Ranking minibinder variants against a STAS/SEC14 domain-containing protein

The target is a STAS/SEC14 domain-containing protein from Bacteroidota.

Target sequence: MINKIKEFKDNALALEILGAFTETDALLIEQLFEEKLNMGYQHVNILIKVKDMSVIKDMKLKGFLEGELWGIQHFGKIGRCAVVSHSDFMKSIVNIENEVLHLFNSALEEKYFDETELDEALKFIAPNE

Starting binder sequence: SKSIRELAREYFPDPKQVEVFTFFGEFIESLARDPRTKEKIIKPLEKHADTPVGRFLLALLRQ

Every structure and outcome here is computed, and none has been confirmed by experiment.

1. Binder L57, in helix 4, only grazes target I96. What is the likely effect of L to F at position 57? A loss in predicted binding, so the starting sequence remains the working design. The candidate cannot be placed on the target with confidence, which leaves no contacts to interpret. Perhaps the rigid ring needs more room than leucine does.

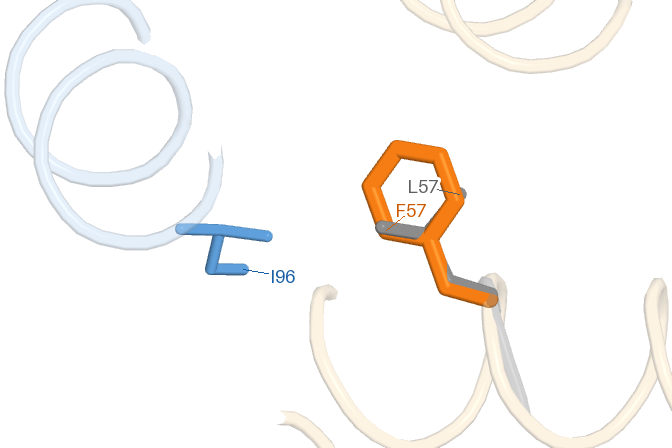
L to F at position 57 near target I96, overlaid on the earlier pose, with the old side chain gray, the new one orange and target residues blue. The close-ups each come from a single predicted structure, whose polar contacts are dashed; the text counts only contacts that most of the models share.

2. Binder V20, in helix 2, rests against target I56. If V to K at position 20 is made, does predicted binding suffer? Yes, it does. No reliable complex emerges, but a plausible reason is that lysine brings a charge to a nonpolar contact, where shedding water is costly.

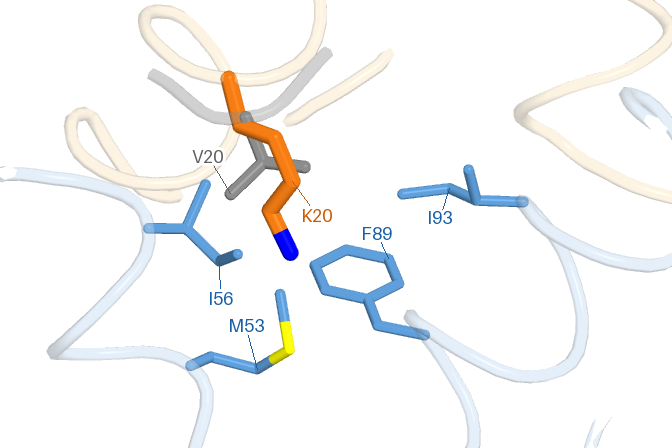
V to K at position 20, with target M53, I56, F89 and I93.

3. Farther along helix 2, binder L31 lies against target F104. Is the candidate with L to V at position 31 a poorer predicted binder than the working design? Yes, a poorer one. Its placement is uncertain, though valine is shorter and less suited to a helix, and it may fail to reach the target's ring.

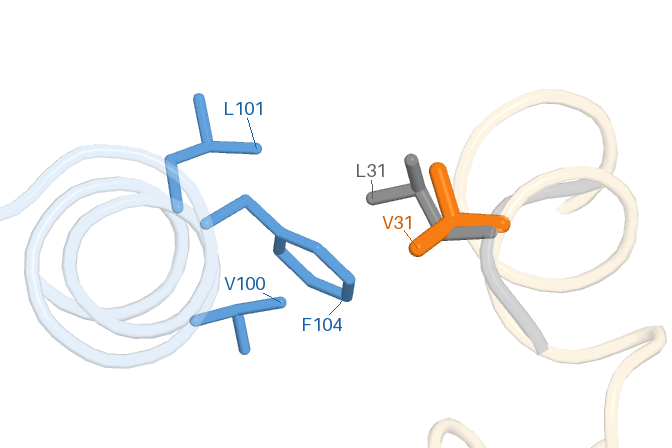
L to V at position 31, overlaid on the earlier pose, with target V100, L101 and F104.

4. Binder F24, in helix 2, meets target E97, while binder K40, in helix 3, brushes target L103. With F to V at position 24 and K to V at position 40, where does predicted binding stand? Behind the working design. There is no dependable pose to inspect. Losing the large ring could leave a hollow, but the two edits cannot be judged separately.

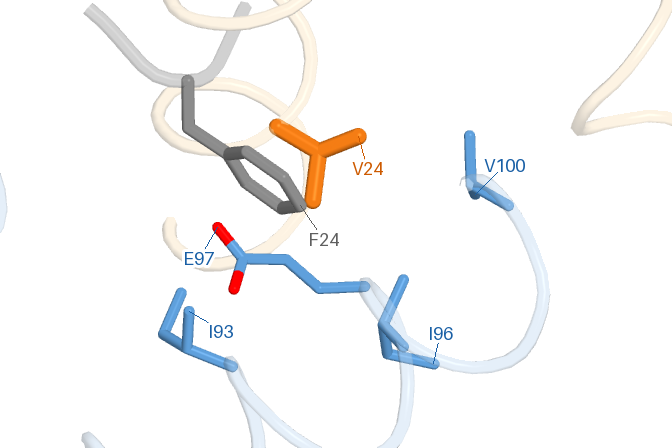
F to V at position 24, with target I93, I96, E97 and V100.

5. Binder P44, in helix 3, sits against target E99. Does P to R at position 44 retain, exceed or fall short of the working design's predicted binding? It exceeds it by a wide margin, and this candidate becomes the working design. R44 hydrogen bonds to the backbone of target E99 and lies along target E99 and L103. Binder I28 gains contact with target V100, although binder H48 loses its hydrogen bond to target E99. Arginine's reach probably helps, and removing proline may also steady the helix.

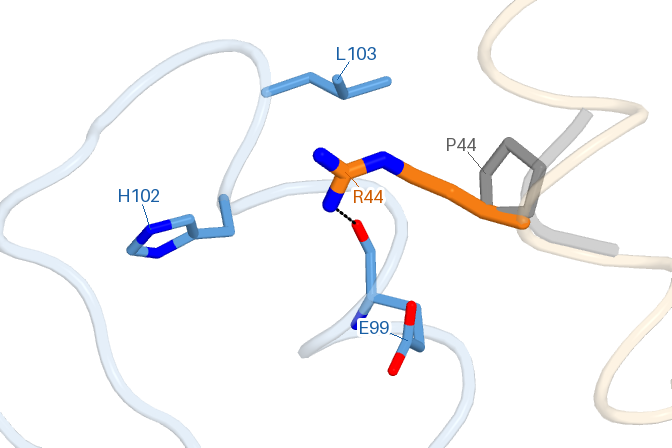
P to R at position 44, with target E99, H102 and L103.

6. Binder I41, in helix 3, nestles against target V100 and F104. Would passing over I to K at position 41 mean missing a better predicted binder? No, computed binding declines sharply. The lysine touches target L103 and F104 but leaves V100. Despite some new contacts elsewhere, target E99 loses both its backbone hydrogen bond with binder R44 and a salt bridge with binder K47. A charge on this nonpolar patch seems to unsettle the neighboring interactions.

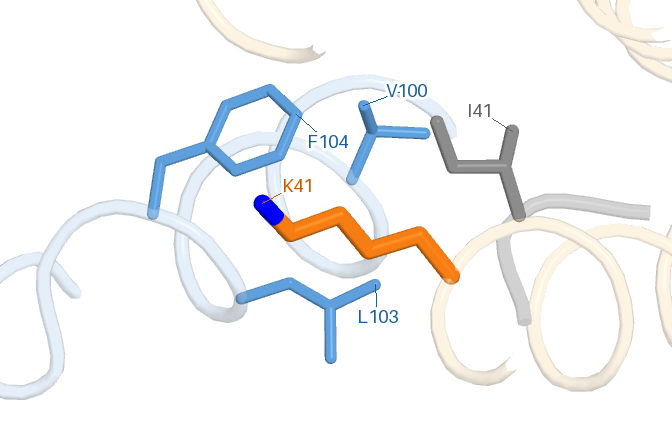
I to K at position 41, with target V100, L103 and F104.

7. In the working design, binder V20 only skims target I56, and binder I41 contacts target V100 and F104. What is the likely effect of V to I at position 20 together with I to L at position 41? Binding is predicted to weaken. I20 meets target F64, and L41 keeps target V100 but trades F104 for L103. Binder F24 also loses target I96. Even conservative edits apparently redistribute the packing, though neither can be blamed alone.

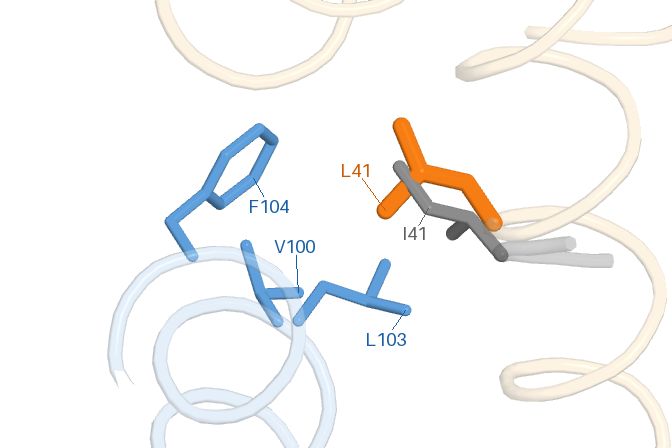
I to L at position 41, with target V100, L103 and F104.

8. Binder I28, in helix 2, touches target V100, and binder G54, in helix 4, just reaches target I96. If I to M at position 28 and G to I at position 54 are made, does predicted binding suffer? Yes, severely. The complex is too uncertain to show why. Isoleucine may crowd a space that only glycine fits, or methionine may pack less snugly.

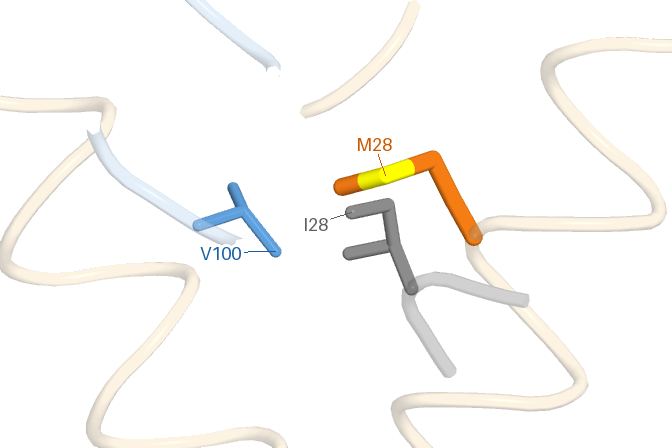
I to M at position 28, with target V100.

9. In helix 2, binder K16 lies against target I56 and K57, and binder F23 against target F64 and E68. Do K to I at position 16 and F to N at position 23 make a poorer predicted binder? No, a better one, and both edits enter the working design. I16 contacts target M53 and K57, while N23 has no consistent partner. Binder V20 gains target K57 and binder F21 gains target M53, though binder I41 loses target F104. Removing a positive charge beside a target lysine may help, but the credit belongs to the pair.

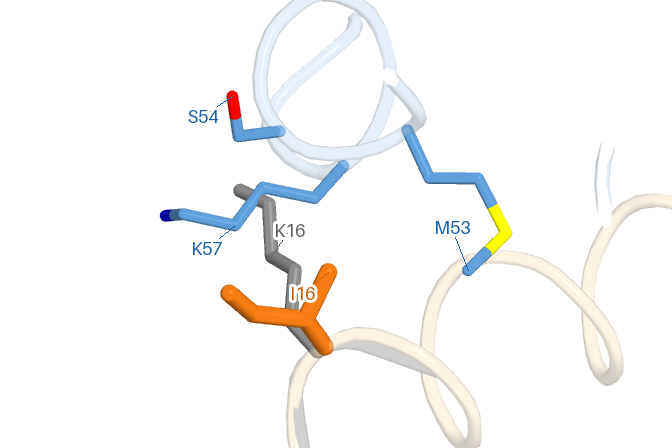
K to I at position 16, with the old binder overlaid on the new pose beside target M53, S54 and K57.

10. Binder F21, in helix 2, now sits among target M53, F89 and I93, and binder L57 leans on target I96. Where do F to Y at position 21 and L to R at position 57 leave predicted binding? Far behind the working design. No trustworthy pose results. Both edits put polar groups at nonpolar contacts, so either or both could be responsible.

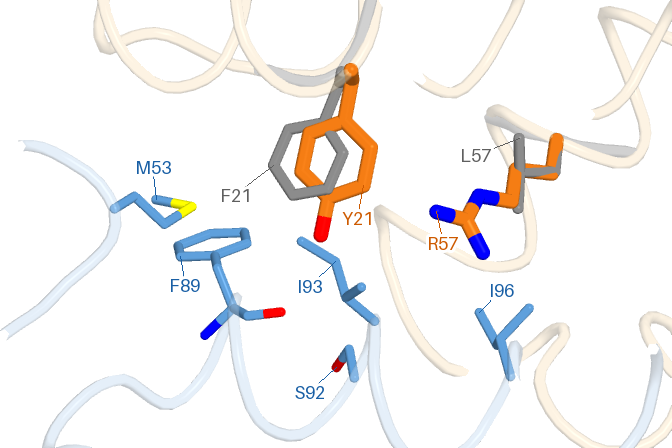
F to Y at position 21 and L to R at position 57, overlaid on the earlier pose, with target M53, F89, S92, I93 and I96.

11. Binder L45, in helix 3, rests on target I96. Does L to W at position 45 retain, exceed or fall short of the working design's modelled binding? It falls far short. W45 hydrogen bonds to the backbone of target I96 and touches target I96 and V100, but the binder shifts. Its loop residue F12 leaves target F89, and its V20 leaves target M53 and K57. The bulky ring seems to gain local contacts at the expense of distant ones.

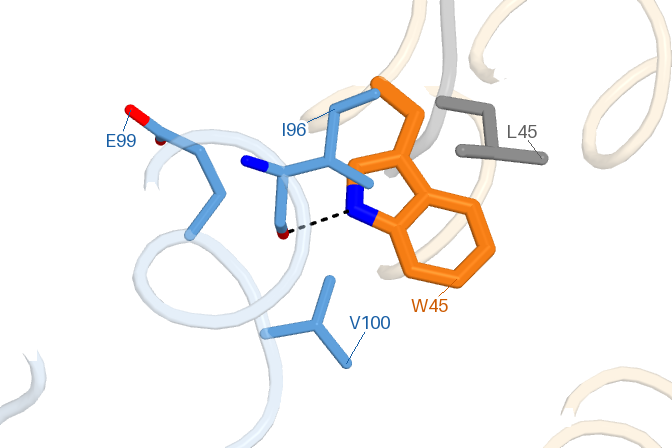
L to W at position 45, with target I96, E99 and V100.

12. Binder L45 therefore stays against target I96. Would skipping L to Y at position 45 mean missing a better predicted binder? No, computed binding drops steeply. Y45 touches target I96, E99 and V100, and the pose moves again. New contacts form elsewhere, but binder F12 loses target F89 and binder V20 loses target M53 and I56. Two aromatic replacements with similar effects suggest a size limit here.

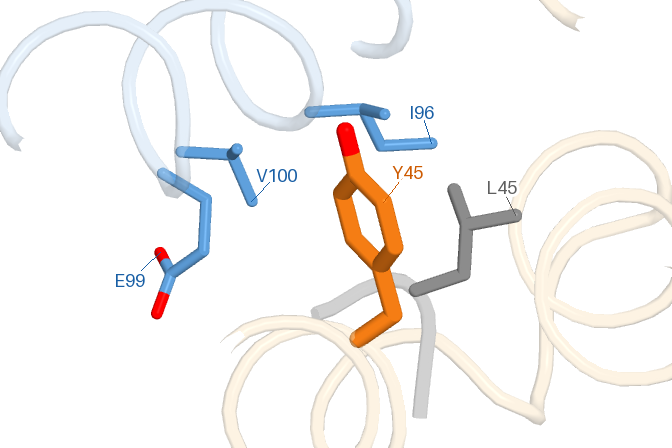
L to Y at position 45, with target I96, E99 and V100.

13. Binder F24 spans target I93, I96 and E97, and binder I41 touches target V100. What is the likely effect of F to N at position 24 with I to L at position 41? A large loss in predicted binding. N24 merely grazes target E68, L41 moves to target L103, and in the altered pose binder V20 loses target M53, I56 and K57. New polar links to target E99 do not compensate. The missing ring is a plausible cause, though this pair cannot establish it.

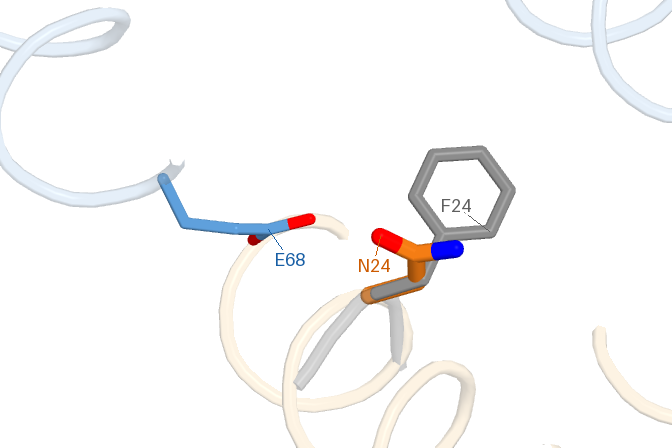
F to N at position 24, with the old binder overlaid on the new pose beside target E68.

14. In helix 2, binder I16 contacts target M53 and K57, and binder F27 contacts target L101. If I to W at position 16 and F to T at position 27 are made, does predicted binding suffer? Yes, it does. W16 keeps both partners and adds target I56, but T27 makes no lasting contact. Binder V20 also loses target K57, and binder F21 loses target M53. Threonine may be too short, or tryptophan may displace its neighbors.

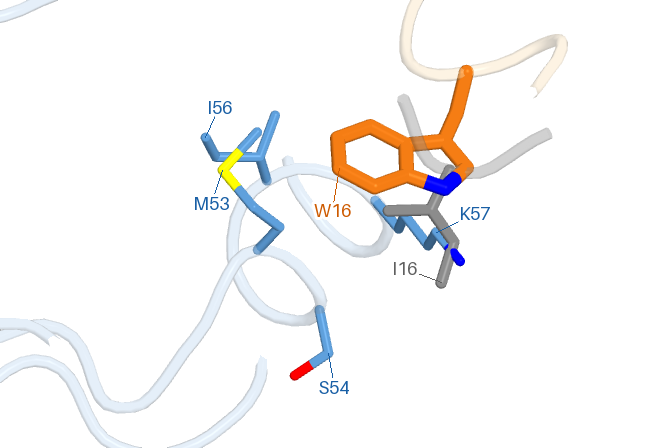
I to W at position 16, with target M53, S54, I56 and K57.

15. Binder H48, in helix 3, lies against target N95, I96 and E99. Is the candidate with H to N at position 48 a poorer predicted binder than the working design? Yes, it is. N48 keeps only target I96, and the binder settles differently, gaining some contacts while its F12 leaves target F89 and its V20 leaves target M53 and I56. Asparagine is probably too small to span this site.

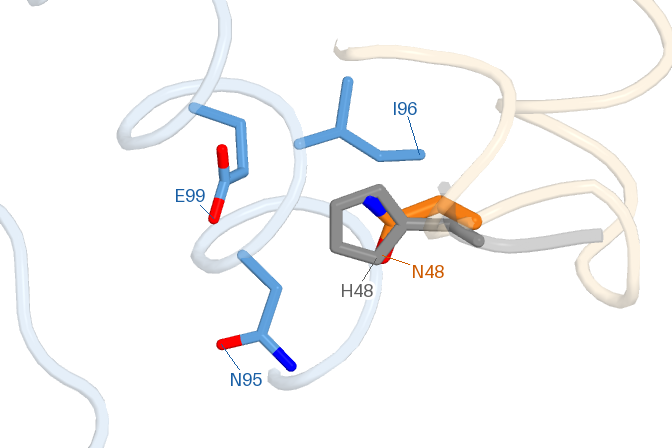
H to N at position 48, with target N95, I96 and E99.

16. Binder H48 thus still meets target N95, I96 and E99. Where does H to R at position 48 stand in predicted binding? Ahead of the working design, which it now replaces. R48 keeps target I96 and forms a salt bridge with target E99, while binder K47 loses its own bridge to that residue. Binder S30 gains target K62, and binder L31 gains target L65. Arginine seems to suit this mixed surface, offering a hydrocarbon stem to the isoleucine and a positive tip to the glutamate.

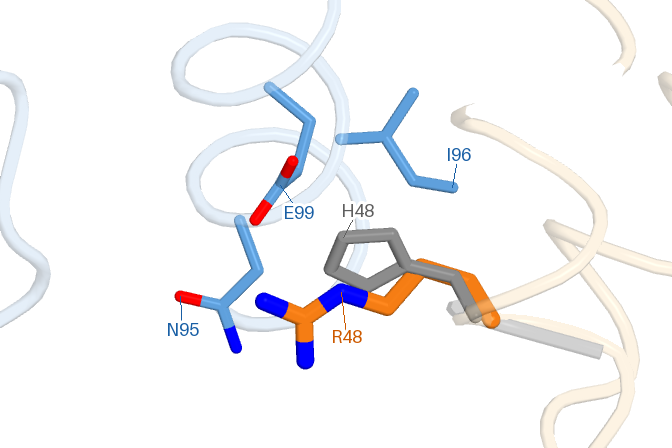
H to R at position 48, with target N95, I96 and E99.

17. Binder F24 still covers target I93, I96 and E97. Does F to N at position 24, made alone, retain, exceed or fall short of the working design's predicted binding? It falls short by a long way. N24 has only a glancing contact with target E68. Binder V20 loses target I56, and binder E26 and S30 lose target K62. This time the edit is isolated, and it suggests that a small polar side chain cannot replace the ring that seats helix 2.

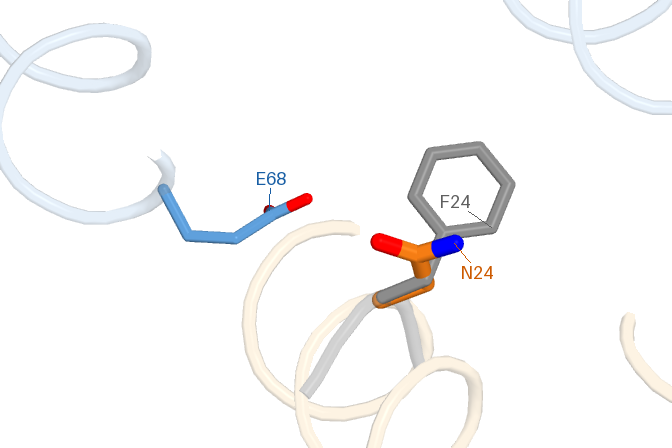
F to N at position 24 near target E68, with the old binder overlaid on the new pose.

18. Binder K40 lies along target L103. Would leaving out K to Y at position 40 mean missing a better predicted binder? No, expected binding is much weaker, and the working design stands. The candidate has no reliable placement, so contacts do not explain the loss. A stiff ring may fit poorly where flexible lysine can adapt.

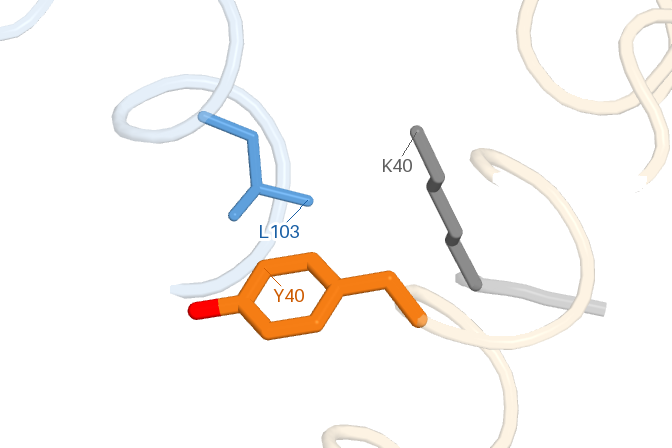
K to Y at position 40, with target L103.

The best design overall comes from candidate 16, and its predicted binding is far better than that of the start. It carries K to I at position 16, F to N at position 23, P to R at position 44 and H to R at position 48.

Final binder sequence: SKSIRELAREYFPDPIQVEVFTNFGEFIESLARDPRTKEKIIKRLEKRADTPVGRFLLALLRQ

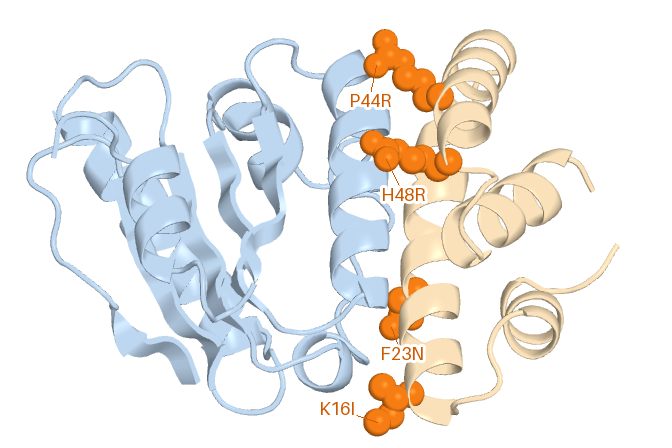
The whole final complex, with the target pale blue, the binder pale orange and the side chains that differ from the start as orange spheres.

What, then, does this target want from a binder? The predictions favor a closely fitted nonpolar face. Binder F21 and F24 cover target M53, F89, I93 and I96, with binder F12 also on target F89. Binder F27 and L31 reach target L101 and F104, while binder V20, I41, L45 and L57 supply aliphatic side chains of modest size. Binder I16 and N23 are favored as a pair, and in the final model N23 hydrogen bonds to target K60 and the backbone of target K57.

Around target E99, the predictions favor arginine at binder positions 44 and 48, one bonding to the backbone and the other pairing with the charge. They disfavor lysine at binder positions 20 and 41, valine at 31, asparagine at 24 or 48, and the aromatic rings tried at 40 and 45. Extra contacts at one position appear to help only when the rest of the binder stays seated.